A tyrosine on a strand of elongation factor P, from the Patescibacteria group, marks our site. It shares a nonpolar patch with a methionine, a leucine and another tyrosine, on a surface otherwise rich in acidic side chains.

The target: MLSISDLKKGTVLKHSNEPFQVLSYSHSHMGRGGATVRVKVRGLISQTVLELSFKGNDKIDSADLARAKADYLYKDDHNAYFMEHDSYEQFSLPIEQVKDQLDFLKEGACVDVLIFEGKSVAISLPIKMEFDVEQTEPAVKGDTAQGSVTKSATLETGATIQVPIFVKTGDTIRVNTETREYVERVNN

The starting minibinder: QEMTIEELKREIREVIRELKSFGSNKNPKSGGKGERERERMRLRPLLPELAAELQMLKAEEKEKKQ

Folding the sequences together gives this model.
């Protein structure tokens, strides 16, 4: 059972006997009567996107998910392909479901797979991952150190994030994969 | 020179291990950035090929055990 406080991006709930993953979350007030939480969710089997509403003390069914380790193998125009570590069972997920996560993956990268009733339905990335900086902008010309404390960097995976201006090409950095934010520089 | 299922599993695991080792600046003995990228470009095409072959052999073995 989940509560409203458990609803955040990435949380998986059970709705109509299907696992749905929260895509976004919003809060609204209904006067004195209390708050309503609205969540946009994606069905991990049907790919249906819905908006659900919950009130303060509603109990929310949790999805019974197993977790295993898998490696990302490759993608084509329609799917990304993975293989579980121990079983060597291969599975695929639609590109539109995982494309933001793929920004942080190279072939061979390890992910968690979420399994519902024996079916692999989603992947989960470690909240923090380390990447080499492939390219970064030079220090901003003009209104530099005081006006802009961050700059754009391209990671080895192709993803673009904002980093502090002291970060250089070739540095290894830790990134929060959920928020896409720089965490710290990691050096040898 | 057909590989067995167990040999294919071993080969896929080895390719993945090598890909992980060439993806880090922390391993100076893996050479420079150019050499690491060259090795990754050599290895990446192997995964779809090996994965497809493993799936084919597993399907054939399942039919024979029917």
């Amino acid at each position: 059972m989940l509560s409203i406080s458990d609803l955040k991006k990435g949380t998986v709930l059970k709705h109509s006997n299907e696992p749905f993953q929260v895509l976004s979350y919003s809060h609204s007030h209904m006067g004195r009567g209390g708050a309503t939480v609205r969540v946009k969710v994606r069905g991990l089997i049907s790919q249906t996107v819905l908006e659900l509403s919950f009130k303060g003390n509603d109990k929310i069914d949790s999805a019974d998910l197993a977790r295993a380790k898998a490696d990302y193998l490759y993608k084509d125009d329609h799917n990304a392909y993975f293989m579980e570590h121990d079983s060597y069972e291969q599975f695929s997920l639609p590109i539109e479901q995982v494309k933001d996560q793929l920004d942080f993956l190279k072939e061979g990268a390890c992910v968690d797979v979420l399994i519902f009733e024996g079916k692999s339905v989603a992947i989960s990335l470690p909240i923090k991952m380390e990447f080499d900086v492939e390219q970064t902008e030079p220090a901003v010309k003009g209104d530099t150190a005081q006006g802009s404390v961050t700059k754009s960097a391209t990671l080895e995976t192709g993803a673009t994030i904002q980093v502090p201006i002291f970060v250089k090409t070739g540095d290894t950095i830790r990134v929060n994969t959920e928020t896409r934010e720089y965490v710290e520089r990691v050096n040898n | 020179q057909e590989m067995t299922i167990e040999e294919l599993k071993r080969e896929i695991r080895e390719v993945i291990r090598e890909l992980k080792s060439f993806g880090s600046n922390k391993n100076p003995k893996s050479g420079g950035k150019g050499e690491r990228e060259r090795e990754r470009m050599r290895l990446r095409p192997l995964l779809p090929e090996l994965a497809a072959e493993l799936q084919m052999l597993k399907a054939e073995e399942k039919e024979k055990k029917q």

Every structure and outcome here comes from computed models, and nothing is measured.

The binder has two helices joined by a loop. Each mutant is compared with the parent sequence, meaning the best design so far.

The binder's Leu19 rests on the target's Glu107, Ala51 makes a backbone hydrogen bond to Gln90, and Leu54 grazes Met83 and Tyr88. Can you tell me whether L19V, A51E and L54F together tend to improve or spoil predicted binding? They spoil it badly, leaving no reliable placement. A new charge and a bulky ring may fit the nonpolar patch poorly.

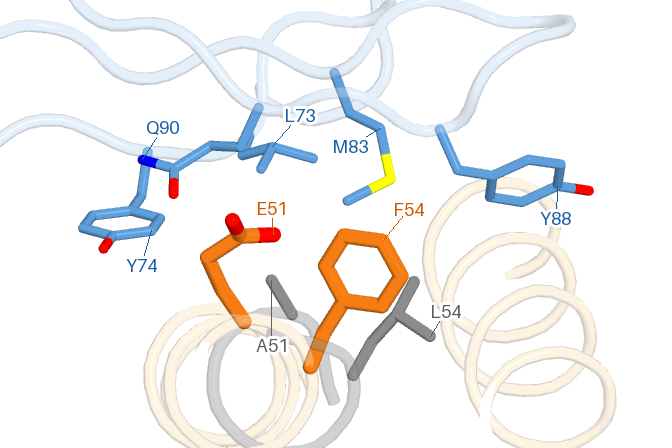
A51E and L54F near the target's Met83, Tyr88 and Gln90, with old side chains gray, new ones orange and target residues blue. Throughout, dashed lines are the polar contacts of just the one model drawn; a bond that most other predictions lack is treated as absent in the text.

The binder's Lys20 forms a salt bridge with the target's Asp71 and touches Gly108, Gly23 skims Asp132 and Glu156, and Ala51 bonds to Gln90. Good or bad for modelled binding: K20L, G23Q and A51L? Good, and this becomes the parent sequence. Leu20 lies against the target's Lys106 and Gly108, Gln23 hydrogen-bonds with Lys106 and the backbone of Glu107, and Leu51 covers Met83. The binder shifts, and its Arg13 takes over the bridge to Asp71. Extra nonpolar burial and hydrogen bonding probably help, though no mutation can be credited alone.

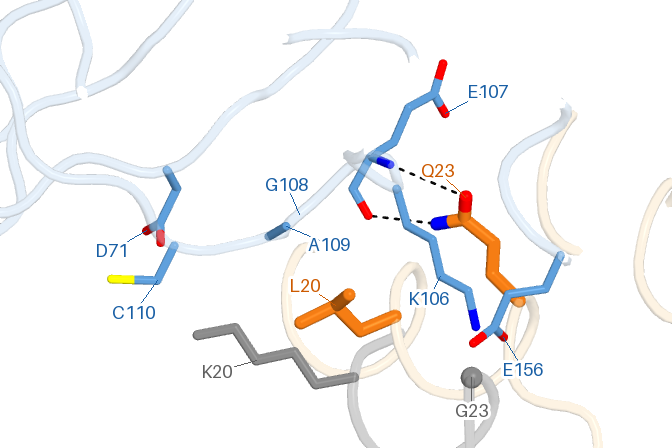
K20L and G23Q with the target's Asp71, Lys106, Glu107 and Gly108.

In this parent, Leu20 meets the target's Lys106 and Gly108, Leu47 sits on Leu73, and Lys58 bonds to Glu89 and the Ser87 backbone. Judge the L20Y, L47E, K58S mutant: does predicted binding drop? Yes, sharply, and no dependable complex emerges. Pressing a carboxylate against leucine while giving up a salt bridge is a likely cause.

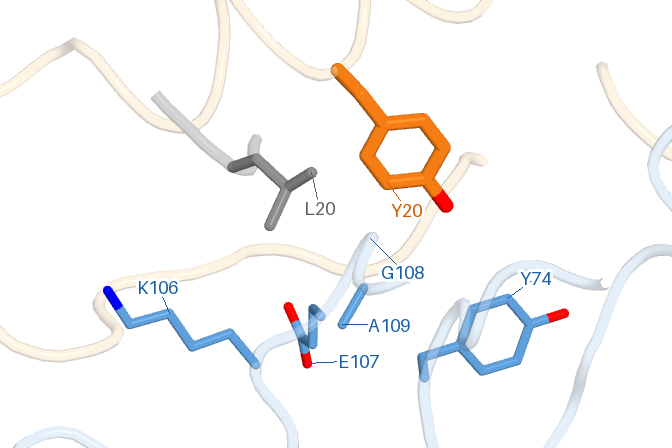
L20Y beside the target's Lys106, Glu107 and Gly108.

The binder's Lys33 and Lys58 pair with the target's Glu134 and Glu89, while Leu54 leans on Tyr88. Would you expect K33Y, L54D and K58E to improve or spoil binding? The prediction is far worse, with the binder's position uncertain. Both salt bridges lose their positive partner, and this acidic surface probably repels the added acids.

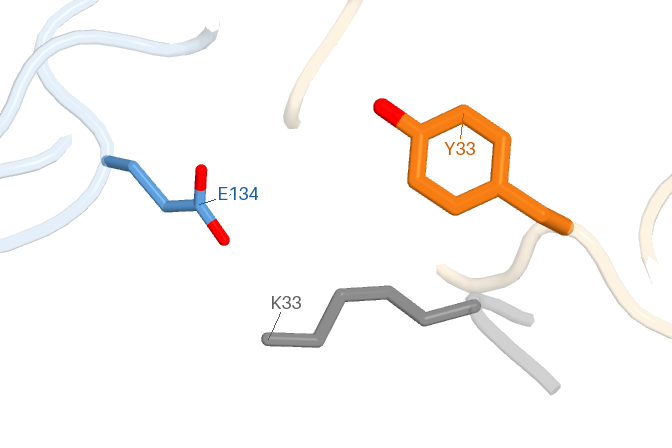
K33Y next to the target's Glu134.

The binder's Ile16 touches the target's Asp71 and Gly108, Arg40 pairs with Glu107, and Lys58 with Glu89. Are I16T, R40K and K58R good or bad for computed binding? Bad. The binder docks differently: Thr16 meets the target's Leu73 and Tyr74, Lys40 reaches Glu89, and Arg58 reaches Glu107, close to the like-charged Lys106. Since the charges are conserved, a weakened hydrophobic anchor at 16 is a reasonable suspect.

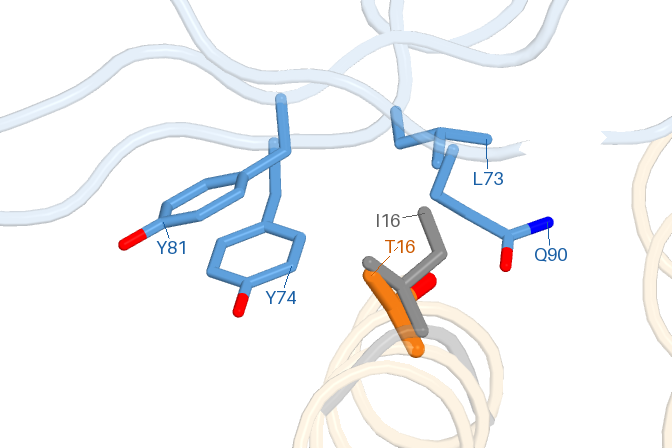
I16T with the target's Leu73, Tyr74, Tyr81 and Gln90.

The binder's Leu20 lies on the target's Lys106 and Gly108, Pro48 lies on Tyr74, and Glu60 has no lasting partner. With L20S, P48I and E60A, does modelled binding drop? Yes, it drops. Ser20 keeps only Gly108, Ile48 still meets Tyr74, and Ala60 stays free. The binder also loses Gln23's hydrogen bond and Arg40's salt bridge to Glu107, along with Leu51's contact with Met83. Serine may be too small to support this region.

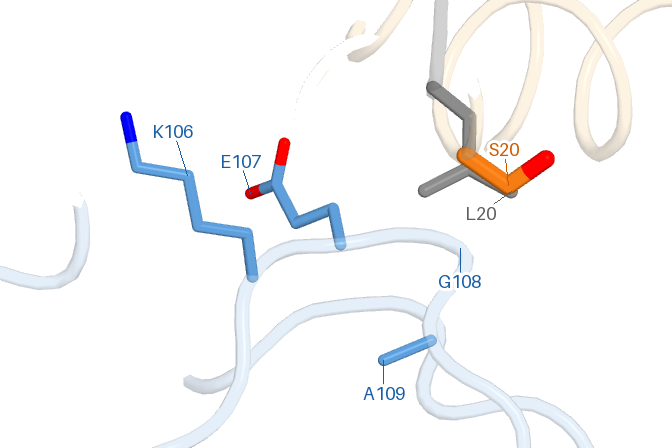
L20S near the target's Lys106, Gly108 and Ala109.

Along the first helix, Lys9 rests on the target's Tyr88, Ile12 on Met83, and Gln23 bonds with Lys106 and Glu107. Do K9Y, I12V and Q23I tend to improve or spoil predicted binding? They spoil it severely, and the binder has no clear seat. Isoleucine's side chain cannot hydrogen-bond and valine has less reach toward Met83, so both may contribute.

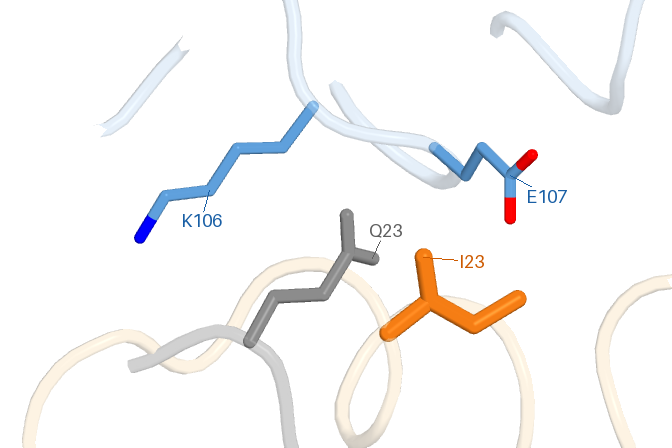
Q23I beside the target's Lys106 and Glu107.

Recall that the binder's Ile12 covers the target's Met83, while Leu20 and Gln23 hold the stretch from Lys106 to Gly108. Good or bad for computed binding: I12E, L20I and Q23D? Very bad, with no trustworthy arrangement. Presumably one acid is costly to bury against methionine, and the other is repelled by Glu107.

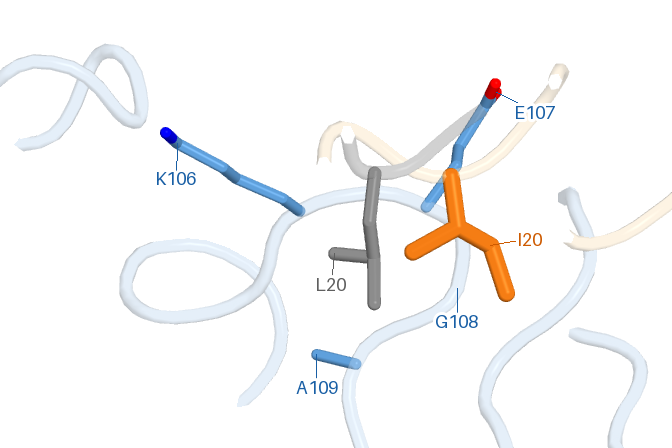
L20I with the target's Lys106 through Ala109.

The binder's Ser24 brushes the target's Lys106, and Arg40 and Lys58 bridge to Glu107 and Glu89. Judge S24E, R40I and K58E: does predicted binding fall? Yes, it falls. Glu24 and Ile40 find no stable partners, and Glu58 faces the like charge of Glu89. The binder shifts, bringing Leu51 onto the target's Leu73, Tyr74 and Tyr81, but this packing apparently cannot repay the lost salt bridges.

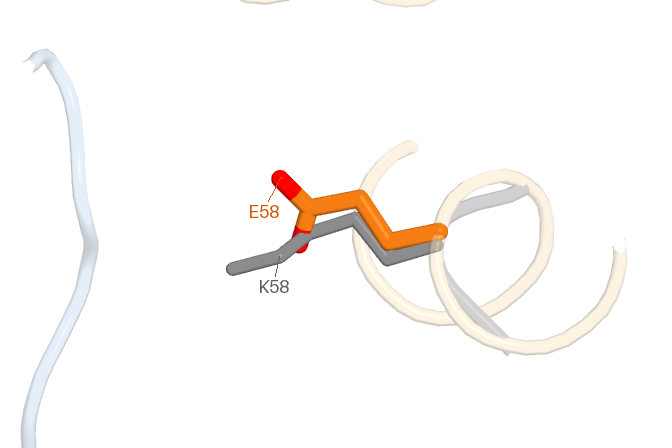
A close view of the binder's K58E mutation.

The binder's Arg13 bridges to the target's Asp71 and hydrogen-bonds to Tyr88 and the His85 backbone. Ser24 grazes Lys106, and Arg44 lies on Tyr74 while pairing with Glu107. Will R13E, S24P and R44L improve or spoil modelled binding? They spoil it greatly, and no convincing complex forms. Reversing the charge beside Asp71 and removing a partner of Glu107 probably unsettle both helices.

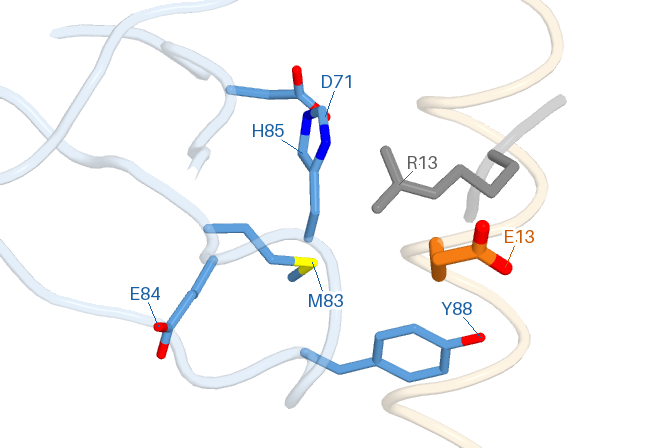
R13E among the target's Asp71, His85 and Tyr88.

Keep that Arg13 network in mind, with the binder's Ile16 on the target's Asp71 and Gly108, and Leu19 just reaching Glu107. Good or bad for predicted binding: R13K, I16T and L19Y? Very bad, with the placement unresolved. Lysine keeps the charge but may not reproduce arginine's spread of hydrogen bonds, and threonine at 16 again accompanies a loss.

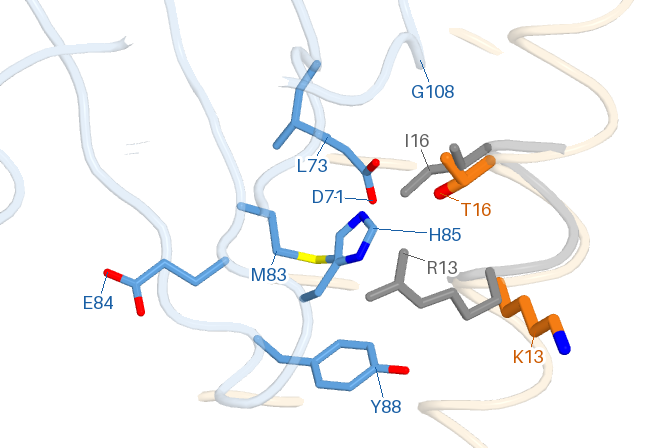
R13K and I16T near the target's Asp71, Leu73, Tyr88 and Gly108.

The binder's Ile16 touches the target's Asp71 and Gly108, Gly31 in the loop has no regular contact, and Lys58 bonds to Ser87 and Glu89. With I16L, G31M and K58R, does computed binding drop? No, it climbs, and this is the new parent sequence. Leu16 adds the target's Leu73, Arg58 adds a hydrogen bond to the Tyr88 backbone, and Met31 stays unengaged. The binder's Leu51 trades Met83 for Leu73 and Gln90. The gain plausibly comes from similar chemistry in better-fitting shapes at 16 and 58.

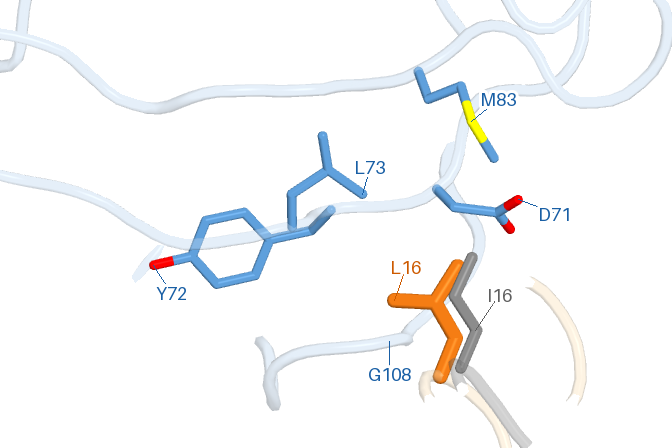
I16L with the target's Asp71, Leu73 and Gly108.

In this parent, Arg13 lies against the target's Tyr88 and hydrogen-bonds to it. In the binder's loop, Ser24 skims Lys106 and Glu156, and Asn25 skims Glu134 and Glu156. Do R13W, S24A and N25T improve or spoil predicted binding? They spoil it heavily, and the binder finds no settled position. The loop contacts are faint, so losing arginine's charge and hydrogen bonding may matter most.

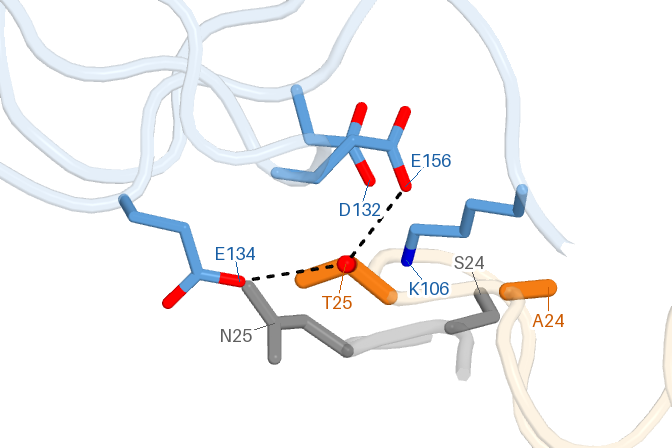
N25T and S24A near the target's Lys106, Asp132, Glu134 and Glu156.

The binder's Leu16 nestles among the target's Asp71, Leu73 and Gly108, Gln23 bonds to the Glu107 backbone, and Arg58 holds Ser87, Tyr88 and Glu89. Good or bad for modelled binding: L16M, Q23N and R58H? Very bad, leaving no credible docking. Asparagine may fall short of its partner, and histidine is shorter than arginine and mostly uncharged.

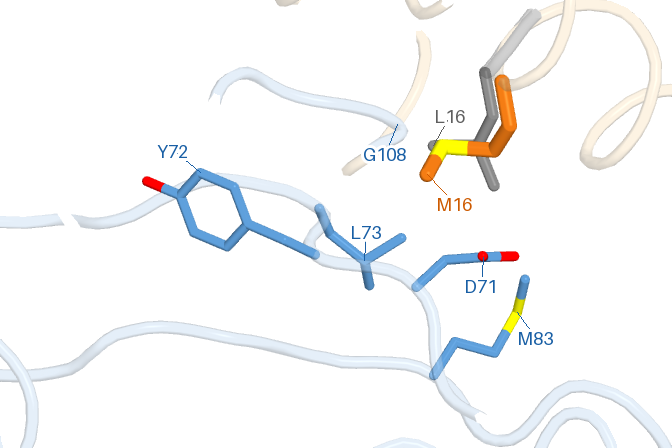
L16M with the target's Asp71, Leu73, Met83 and Gly108.

The binder's Asn25 just reaches the target's Glu134 and Glu156, Pro48 rests on Tyr74, and Gln55 brushes Gln90. Judge N25P, P48I and Q55E: does predicted binding drop? No, it climbs, and all three are kept. Pro25 settles against the target's Asp132, Glu134 and Glu156, Ile48 stays on Tyr74, and Glu55 hydrogen-bonds to Gln90. The binder's Ser24 and Lys26 gain hydrogen bonds to Asp132 and the Gly170 backbone. Proline may stiffen the loop into a useful shape, though the three effects cannot be separated.

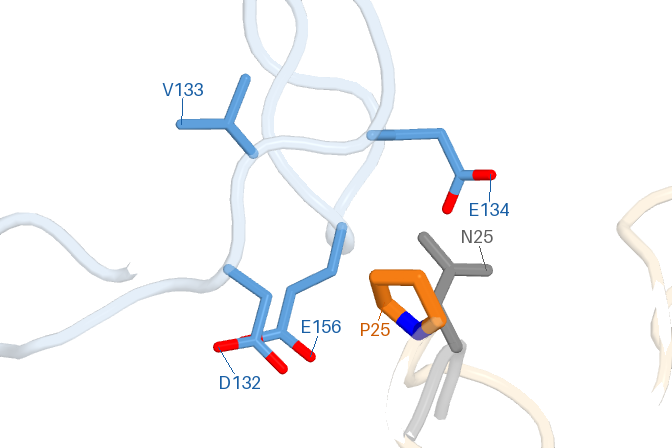
N25P beside the target's Asp132, Glu134 and Glu156.

This mutant is the best overall, predicted to bind far better than the start. It carries I16L, K20L, G23Q, N25P, G31M, P48I, A51L, Q55E and K58R.

Its sequence: QEMTIEELKREIREVLRELLSFQSPKNPKSMGKGERERERMRLRPLLIELLAELEMLRAEEKEKKQ

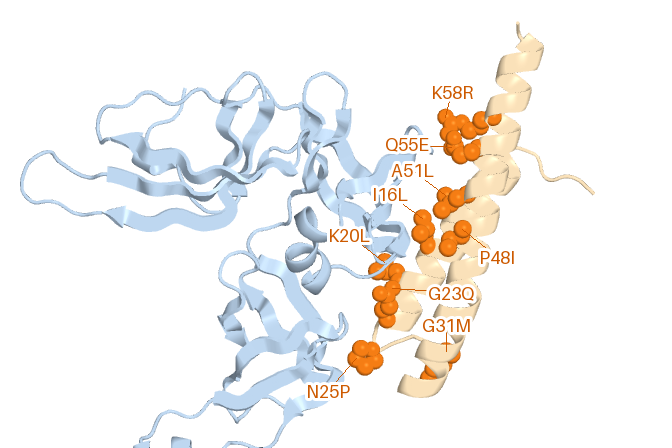
The final complex, with the target pale blue, the binder pale orange and the side chains that differ from the start as orange spheres.

So what does this target want? The predictions favor aliphatic side chains at binder positions 12, 16, 47, 48, 51 and 54, covering the target's Leu73, Tyr74, Met83 and Tyr88. Around them they favor positive charges: the binder's Arg13 for Asp71, Lys26 for Asp132, Arg36 for Glu134, Arg40 and Arg44 for Glu107, and Arg58 for Glu89. The binder's Leu20 and Gln23 suit the target's Lys106 loop, and Pro25 suits the region around Asp132. They disfavor replacing Arg13 or Gln23, small polar residues at 16 or 20, and acids facing the nonpolar patch or the target's carboxylates. The one added acid that stays, Glu55, has a neutral hydrogen-bonding partner in the target's Gln90.